# A helical minibinder against a LysR family regulator

The target is a LysR family transcriptional regulator from Gammaproteobacteria, and the sequence used here may represent only one domain. The site combines helix, strand and loop, with hydrophobic side chains interspersed among polar ones.

Target sequence: MNIETKWLEDFLSLAVTQSFSRSAQERHLTQPAFSRRIKALEFALGCQLIDRTSVPVQLTDEGQLFRITARNLVLQLQDSVAHLRSLRKKGTRVIDVAVSHTLSLSFFPAFIQSLQDALEDTRTRQLVANVDDSVQALKNGICDFLLAFEDSTLESEAFRKLELQTEQLVPISRADDEGRPLFDLDALDGKTLPYLAYPSGIYLGRCVDALLAKPPHPVTLRQTFESPLADSLKVMALQGLGVAWVPTFAIADELRQGFLVVCGAPAWQRPLTVCLYRCSRPLSLEAETLWQVLERRYGLSASQNVETEA

Starting binder: SSAYREYLSEELEAIRRVVRRNREFFEDPPNLQRLREGFRRLFRGSPEILREVDRFFRELREELRR

The two are predicted to dock like this:
């Protein structure tokens, strides 16, 4: 049998995107190289999986059947690799944490520093990734924990969570010399405000888009900058370049010092919950010990006690 | 980290557009320097990213002088 695992992943990507060019991009290949790998799989199986005459590209009947098998093979390999990584990590005294982009610069360093006593000789390693890659890293055992904002896609029996901190997503502007916002959402003067935005599709971007879909009153915003990093939006706001929505933990010092000010009433704000996630499967002794410390520190809601026995 | 590298090119292009739209403000060297220092502080843990940021701001400064 001469089938390579990467060919299974290529085929599964194509089944979703229905586009050779998009799948090649996702798989980090040129389109000709991607096409050759799909053909290599079809040759090894002795049948066509892809109907290339259809627009968009579709699976053949054989392709539909093989998709089920390919998915199961990839999942079984992922589960086995995660298990082997867990065994290999026994006694290494390393805890791997996937961290979302927003939390990696503003939250994670202070969080780890607060755990110094509990960690002792145990080192932490940070993987910064988007949510989808972080979820896969958690499932595959690449990381022990995921630090992220609360997300409904992570509400599953496969995961356990701790709510670490409740924050606010607040609109901010640079302050003038009298402590007033340079840009005020509640000025009601009809002026267009420069807007420092997250991309649509990331969690904080969706939060702000929802606020702006039902604003407390009409406002005109002109997007002038886009970054997935709350700290980048903060840098731009400090220069007086617009309004941004940022979590309060990222700007505590600037608010205290008066360099940034909240530039709208509470109706422009949204609560955020920072969570630590893990898979339900057993972790290393060091990771389980840390989890127990965190449960004791953060698991104050009484309903959470039955979830913590491992 | 790889996640920051994934976004770096798009981030730098977004910064370039802001600087160009506010050319008169950023032609004053302290203003461009403060922006550069803000982003250098953000990426201080990544020497290779810092080198790209420094090159980028050097190119921007030269562009503003034309």
């Amino acid at each position: 049998m001469n089938i390579e695992t990467k060919w299974l992943e290529d085929f599964l990507s194509l089944a979703v995107t229905q586009s050779f060019s998009r799948s090649a991009q996702e798989r980090h290949l040129t389109q000709p190289a991607f096409s050759r790998r799909i053909k290599a799989l079809e040759f090894a199986l002795g049948c066509q999986l892809i109907d290339r005459t259809s627009v968009p590209v579709q699976l053949t009947d054989e392709g539909q059947l093989f998709r089920i098998t390919a998915r199961n093979l990839v999942l079984q390999l992922q589960d086995s690799v995660a298990h082997l990584r867990s065994l290999r990590k026994k006694g290494t005294r390393v805890i791997d944490v996937a961290v979302s982009h927003t939390l990696s610069l503003s939250f994670f360093p202070a969080f780890i520093q607060s755990l110094q006593d509990a960690l002792e000789d145990t080192r932490t390693r940070q993987l910064v990734a988007n949510v989808d890659d972080s979820v896969q890293a958690l499932k595959n055992g690449i990381c022990d924990f995921l630090l992220a904002f609360e997300d409904s896609t992570l509400e599953s029996e496969a995961f356990r969570k701790l709510e670490l901190q409740t924050e606010q997503l607040v609109p901010i502007s640079r302050a003038d010399d009298e402590g007033r916002p340079l840009f005020d959402l509640d000025a009601l003067d009809g002026k267009t405000l420069p807007y420092l935005a997250y991309p649509s599709g990331i969690y904080l971007g969706r939060c702000v888009d929802a606020l702006l879909a039902k604003p407390p009153h009409p406002v005109t915003l002109r997007q002038t900058f886009e970054s997935p990093l709350a700290d980048s939006l903060k840098v731009m706001a400090l220069q007086g370049l617009g309004v941004a929505w940022v979590p309060t933990f990222a700007i505590a010092d600037e608010l205290r010092q008066g360099f940034l000010v909240v530039c709208g009433a509470p109706a422009w704000q949204r609560p955020l919950t920072v969570c630590l996630y893990r898979c339900s499967r057993p972790l290393s002794l060091e990771a389980e010990t840390l989890w127990q410390v965190l449960e004791r520190r953060y698991g104050l809601s009484a309903s959470q006690n039955v979830e913590t026995e491992a | 980290s790889s996640a920051y590298r994934e976004y770096l090119s798009e981030e730098l292009e977004a910064i370039r557009r802001v600087v160009r739209r506010n050319r008169e403000f950023f032609e004053d060297p302290p203003n461009l320097q403060r922006l550069r220092e803000g982003f250098r502080r953000l990426f201080r843990g990544s020497p290779e990213i810092l080198r790209e940021v420094d090159r980028f701001f050097r190119e921007l400064r030269e562009e503003l002088r034309r």

The binder has 66 residues, so every residue numbered above 100 here belongs to the target. Its N-terminal loop lies against L105, V128 and L229, its first helix runs past F225 and S227, and its second and third helices face the stretch from D231 to L241. All structures and binding effects are computed, and however plausible, none has been measured.

## The loop after helix 3

It would seem that G45F leaves predicted affinity for the target higher. Neither the glycine nor the new phenylalanine holds a steady contact with the target, though elsewhere binder R21 gains a hydrogen bond to the backbone of T224. Replacing a flexible glycine may settle the loop, but the contacts offer no direct explanation. G45F is carried forward as the running best.

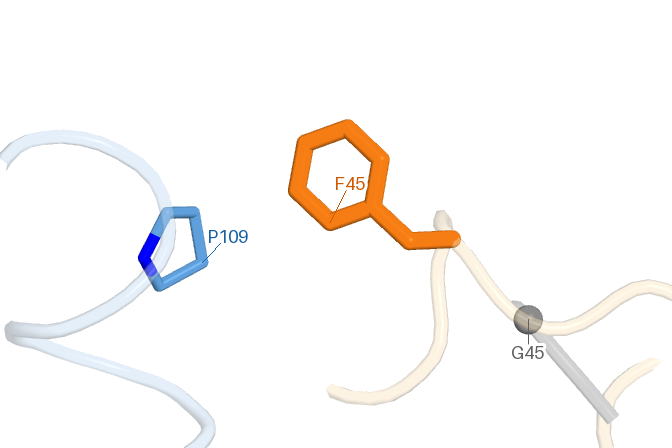
G45F near target P109, with the old side chain in gray, the new one in orange and target residues in blue. The close-ups each come from a single predicted structure, whose polar contacts are dashed; the text counts only contacts that most of the models share.

## The surface around M236

Now, when it comes to F25A+L35M+F39Q, predicted binding gets much worse, and the candidate has no reliable placement on the target. In the running best, F25 grazes Q239, L35 rests on M236, and F39 covers S232, V235 and M236. Putting a polar glutamine on that largely hydrophobic patch is a natural suspect, but the three substitutions cannot be judged separately.

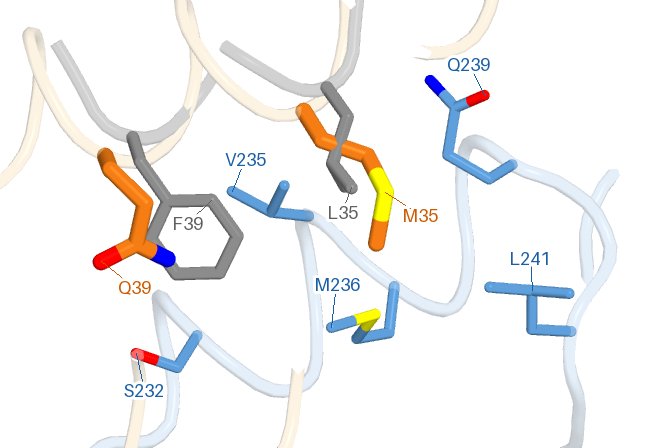
L35M and F39Q laid onto the earlier pose, beside target S232, V235, M236 and Q239.

## The N-terminal loop and helix 1

The binder bearing Y4L is predicted to underperform the running best by a wide margin. The tyrosine hydrogen-bonds to S104 and lies against L105, V128 and L229, whereas the leucine keeps no persistent contact. Hydrophobicity alone is apparently insufficient: leucine lacks both the reach of the ring and its hydroxyl.

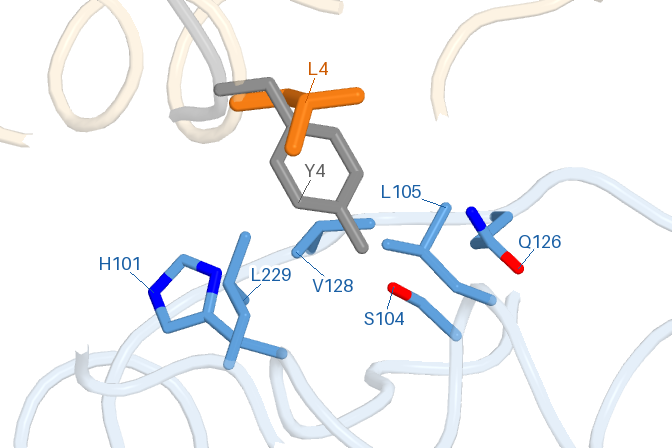
Y4L among target H101, S104, L105, V128 and L229.

In the E11P variant, modelled recognition of the target is far poorer, with no dependable pose. E11 hydrogen-bonds to both S227 and S232, a good use of a carboxylate. Proline cannot supply those bonds and probably distorts helix 1 as well.

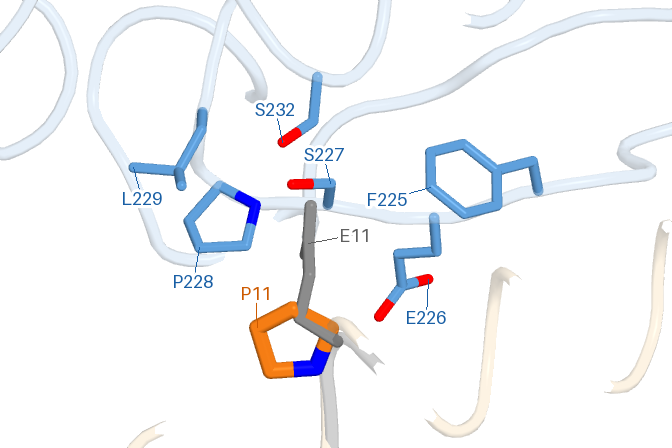
E11P laid onto the earlier pose, near target S227, P228, L229 and S232.

It would seem that A14F leaves computed affinity much lower. The alanine methyl sits against F225, while the phenylalanine candidate finds no convincing position. The helix likely passes too close to the target here to admit a ring.

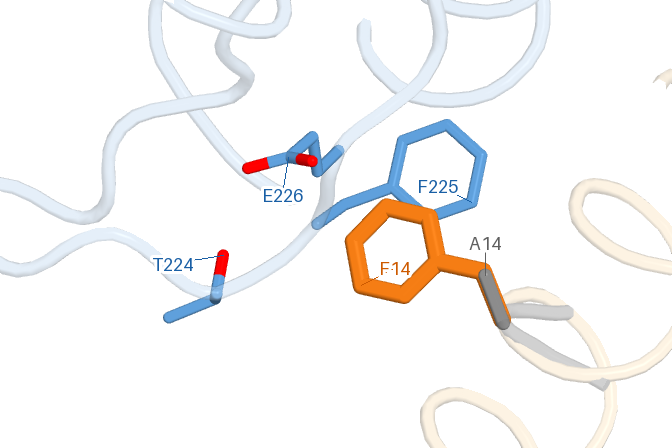
A14F laid onto the earlier pose, facing target T224, F225 and E226.

With E11Y, binding is expected to get far worse, and the pose again becomes uncertain. Tyrosine suits a helix better than proline and can hydrogen-bond, yet it does not stand in for glutamate. Taken together, the two results suggest that S227 and S232 call for a compact carboxylate able to engage both.

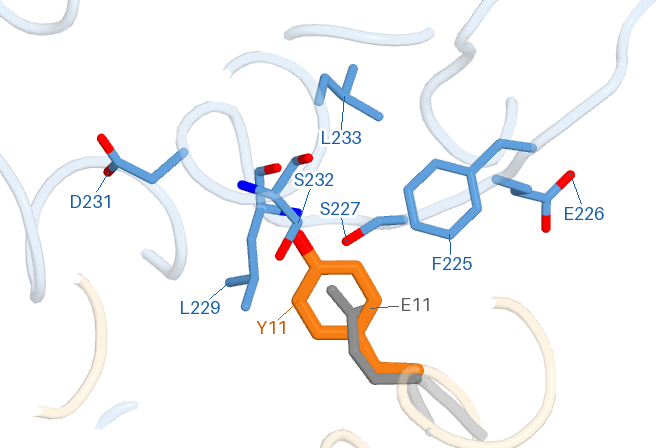
E11Y laid onto the earlier pose, near target S227, L229, D231 and S232.

## The target-facing side of helix 3

The binder bearing L42S falls well short of the running best in the prediction and cannot be placed with confidence. L42 nestles against L105, D231 and S232 in the starting complex. Although two of those neighbours are polar, a small hydroxyl side chain seems a poor replacement, probably because too much nonpolar bulk is lost.

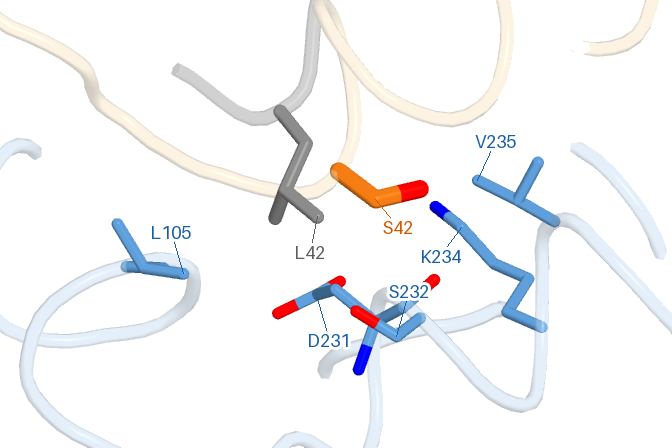
L42S laid onto the earlier pose, beside target L105, D231, S232 and V235.

In the R34M variant, predicted recognition is much poorer, and no trustworthy complex emerges. R34 only brushes Q239, so its contacts do not account for an effect this large. Its charge may matter to the binder's own structure, though that is conjecture.

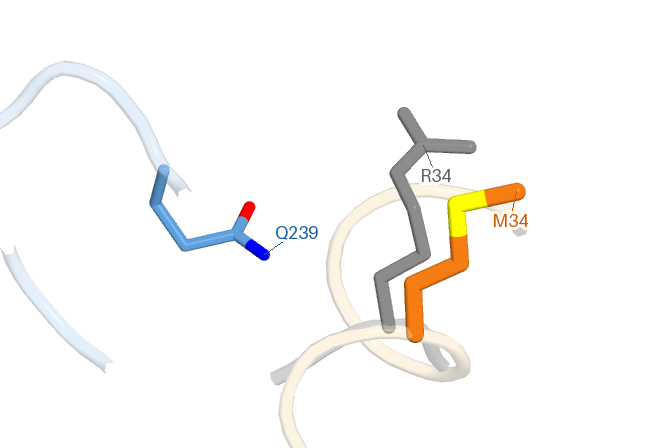
R34M laid onto the earlier pose, next to target Q239.

## The Q239 edge and the F225 strand

It would seem that F25H leaves modelled affinity higher. Where phenylalanine merely skims Q239, histidine forms a hydrogen bond to it. Binder F26 now also leans on Q239, and the backbone of N31 hydrogen-bonds to the same glutamine. A ring with polar nitrogens plausibly suits this amide better and helps seat its neighbours. F25H joins G45F in the running best.

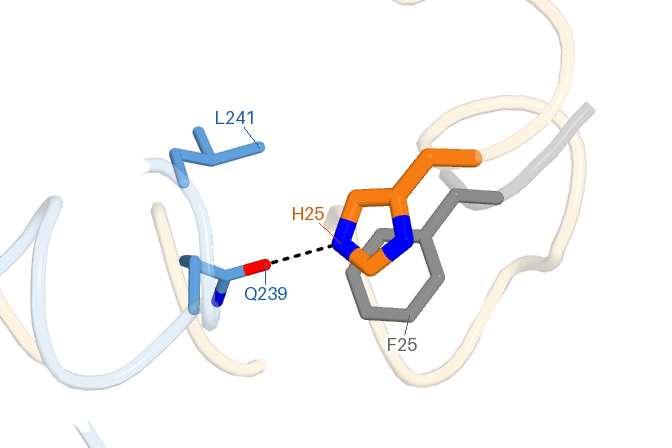
F25H beside target Q239 and L241.

When it comes to A14V, predicted binding gets far worse. Alanine's contact with F225 gives way to a complex with no assured pose. Valine is a much smaller step than phenylalanine, which strengthens the inference that there is little spare room here; its branching is also less favorable in a helix.

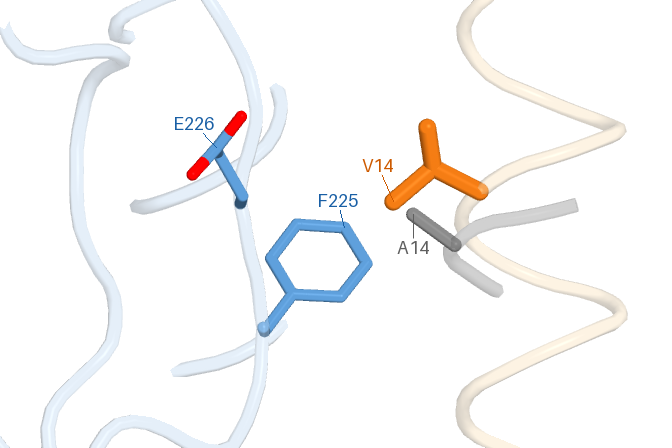
A14V opposite target F225 and E226.

## Across from V235 and Q239

The binder bearing F26S+L35T+G38F is computed to perform far below the running best, without a settled binding mode. Beforehand, F26 contacts Q239 and L241, L35 contacts M236 and Q239, and G38 just reaches V235. The candidate swaps two hydrophobic side chains for small polar ones and adds a ring where there was no side chain. Lost packing, crowding or both could be responsible.

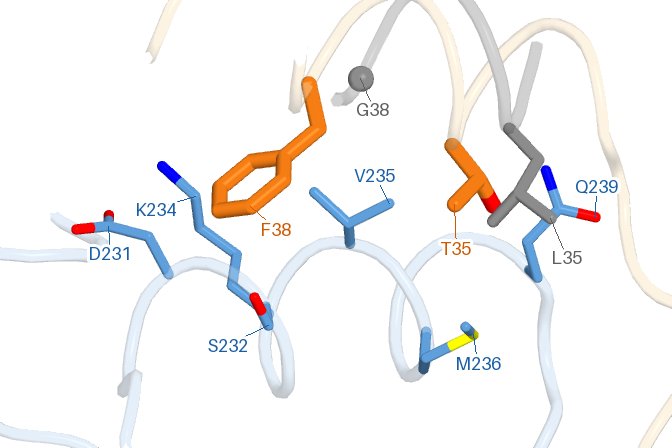
G38F and L35T laid onto the earlier pose, near target V235, M236 and Q239.

In the I15M+N31Y+G38V variant, recognition is predicted to be much poorer, and the placement is unreliable. In the running best, I15 bridges F225 and M236, N31 bonds to Q239 through its backbone, and G38 sits at the edge of V235. Tyrosine could in principle retain a backbone bond, so added bulk may be the trouble, but no single substitution can be blamed.

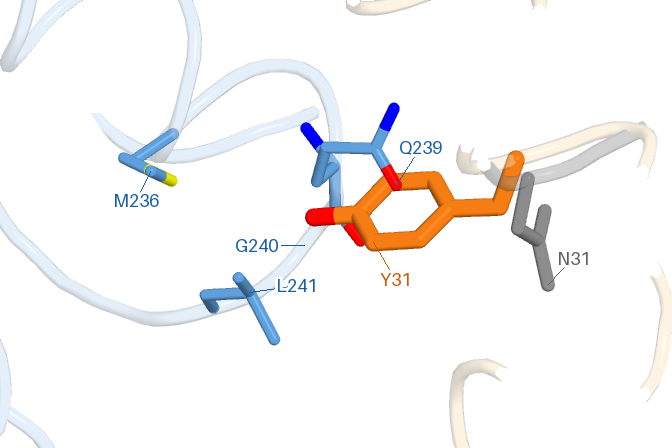
N31Y laid onto the earlier pose, near target M236, Q239, G240 and L241.

It would seem that F26S+R34L+G38L leaves expected affinity far lower, with no credible pose. It removes the ring that meets Q239 and L241, replaces the arginine near Q239, and adds bulk opposite V235. Every candidate that enlarges G38 fares badly, which fits a tight approach to the target, but each also carries other substitutions.

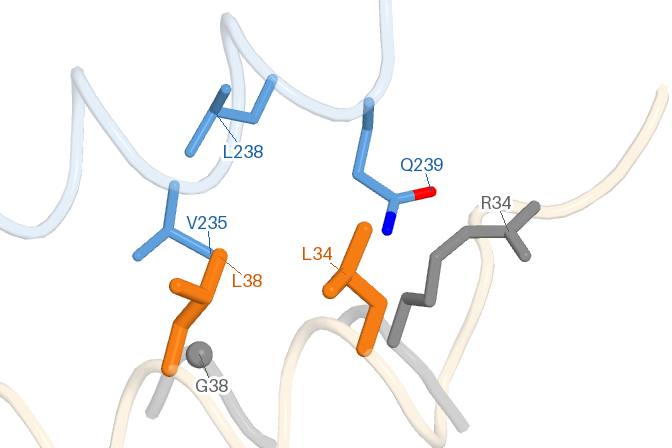
R34L and G38L laid onto the earlier pose, facing target V235, L238 and Q239.

## Near R222 and D231

Now, when it comes to V18A+R21F+L42V, predicted binding gets better. V18 lay against F225 and M236, whereas alanine only lightly touches those residues and T224. R21, by now just grazing T224, becomes a phenylalanine resting on R222. This removes a positive charge from beside a target arginine and offers a ring instead, a chemically sensible exchange.

V42 keeps leucine's contact with D231 but gives up L105; unlike serine, it remains hydrophobic. Elsewhere, binder Y7 gains a hydrogen bond to H101 and N22 meets L241, while I15 and L35 lose contact with M236. The credit belongs to the three substitutions together, and all are carried forward.

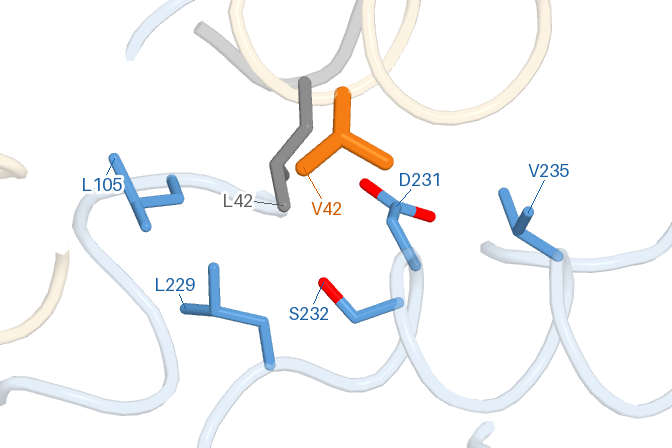
L42V among target L105, L229, D231, S232 and V235.

## What the target asks of a binder

The best design overall is V18A+R21F+F25H+L42V+G45F. It is predicted to bind far better than the start, with a confidently modelled interface in which F45 now rests on P109.

Final binder: SSAYREYLSEELEAIRRAVRFNREHFEDPPNLQRLREGFRRVFRFSPEILREVDRFFRELREELRR

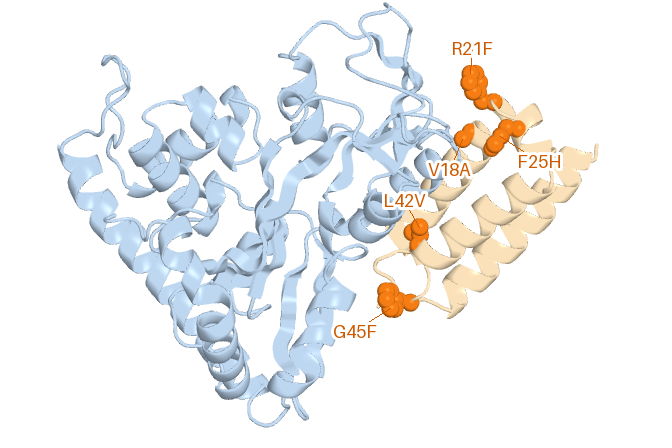
The final complex, with the target in pale blue, the binder in pale orange and side chains that differ from the start as orange spheres.

The predictions favor glutamate at binder position 11 for S227 and S232, a small alanine at 14 against F225, and histidine at 25 for Q239. They favor tyrosine over leucine at 4, though its only remaining contact in the final complex is L105. Position 42 appears to need a hydrophobic side chain, either leucine or valine, and phenylalanine is preferred to glycine at 45.

The evidence is less direct for phenylalanine at 21 beside R222, for retaining F26, L35 and F39 along the surface from S232 to L241, and for keeping G38, since these were only changed in combination. The predictions argue against bulk at 14, proline or tyrosine at 11, serine at 42, and replacing R34 with methionine, however marginal that arginine's contact looks.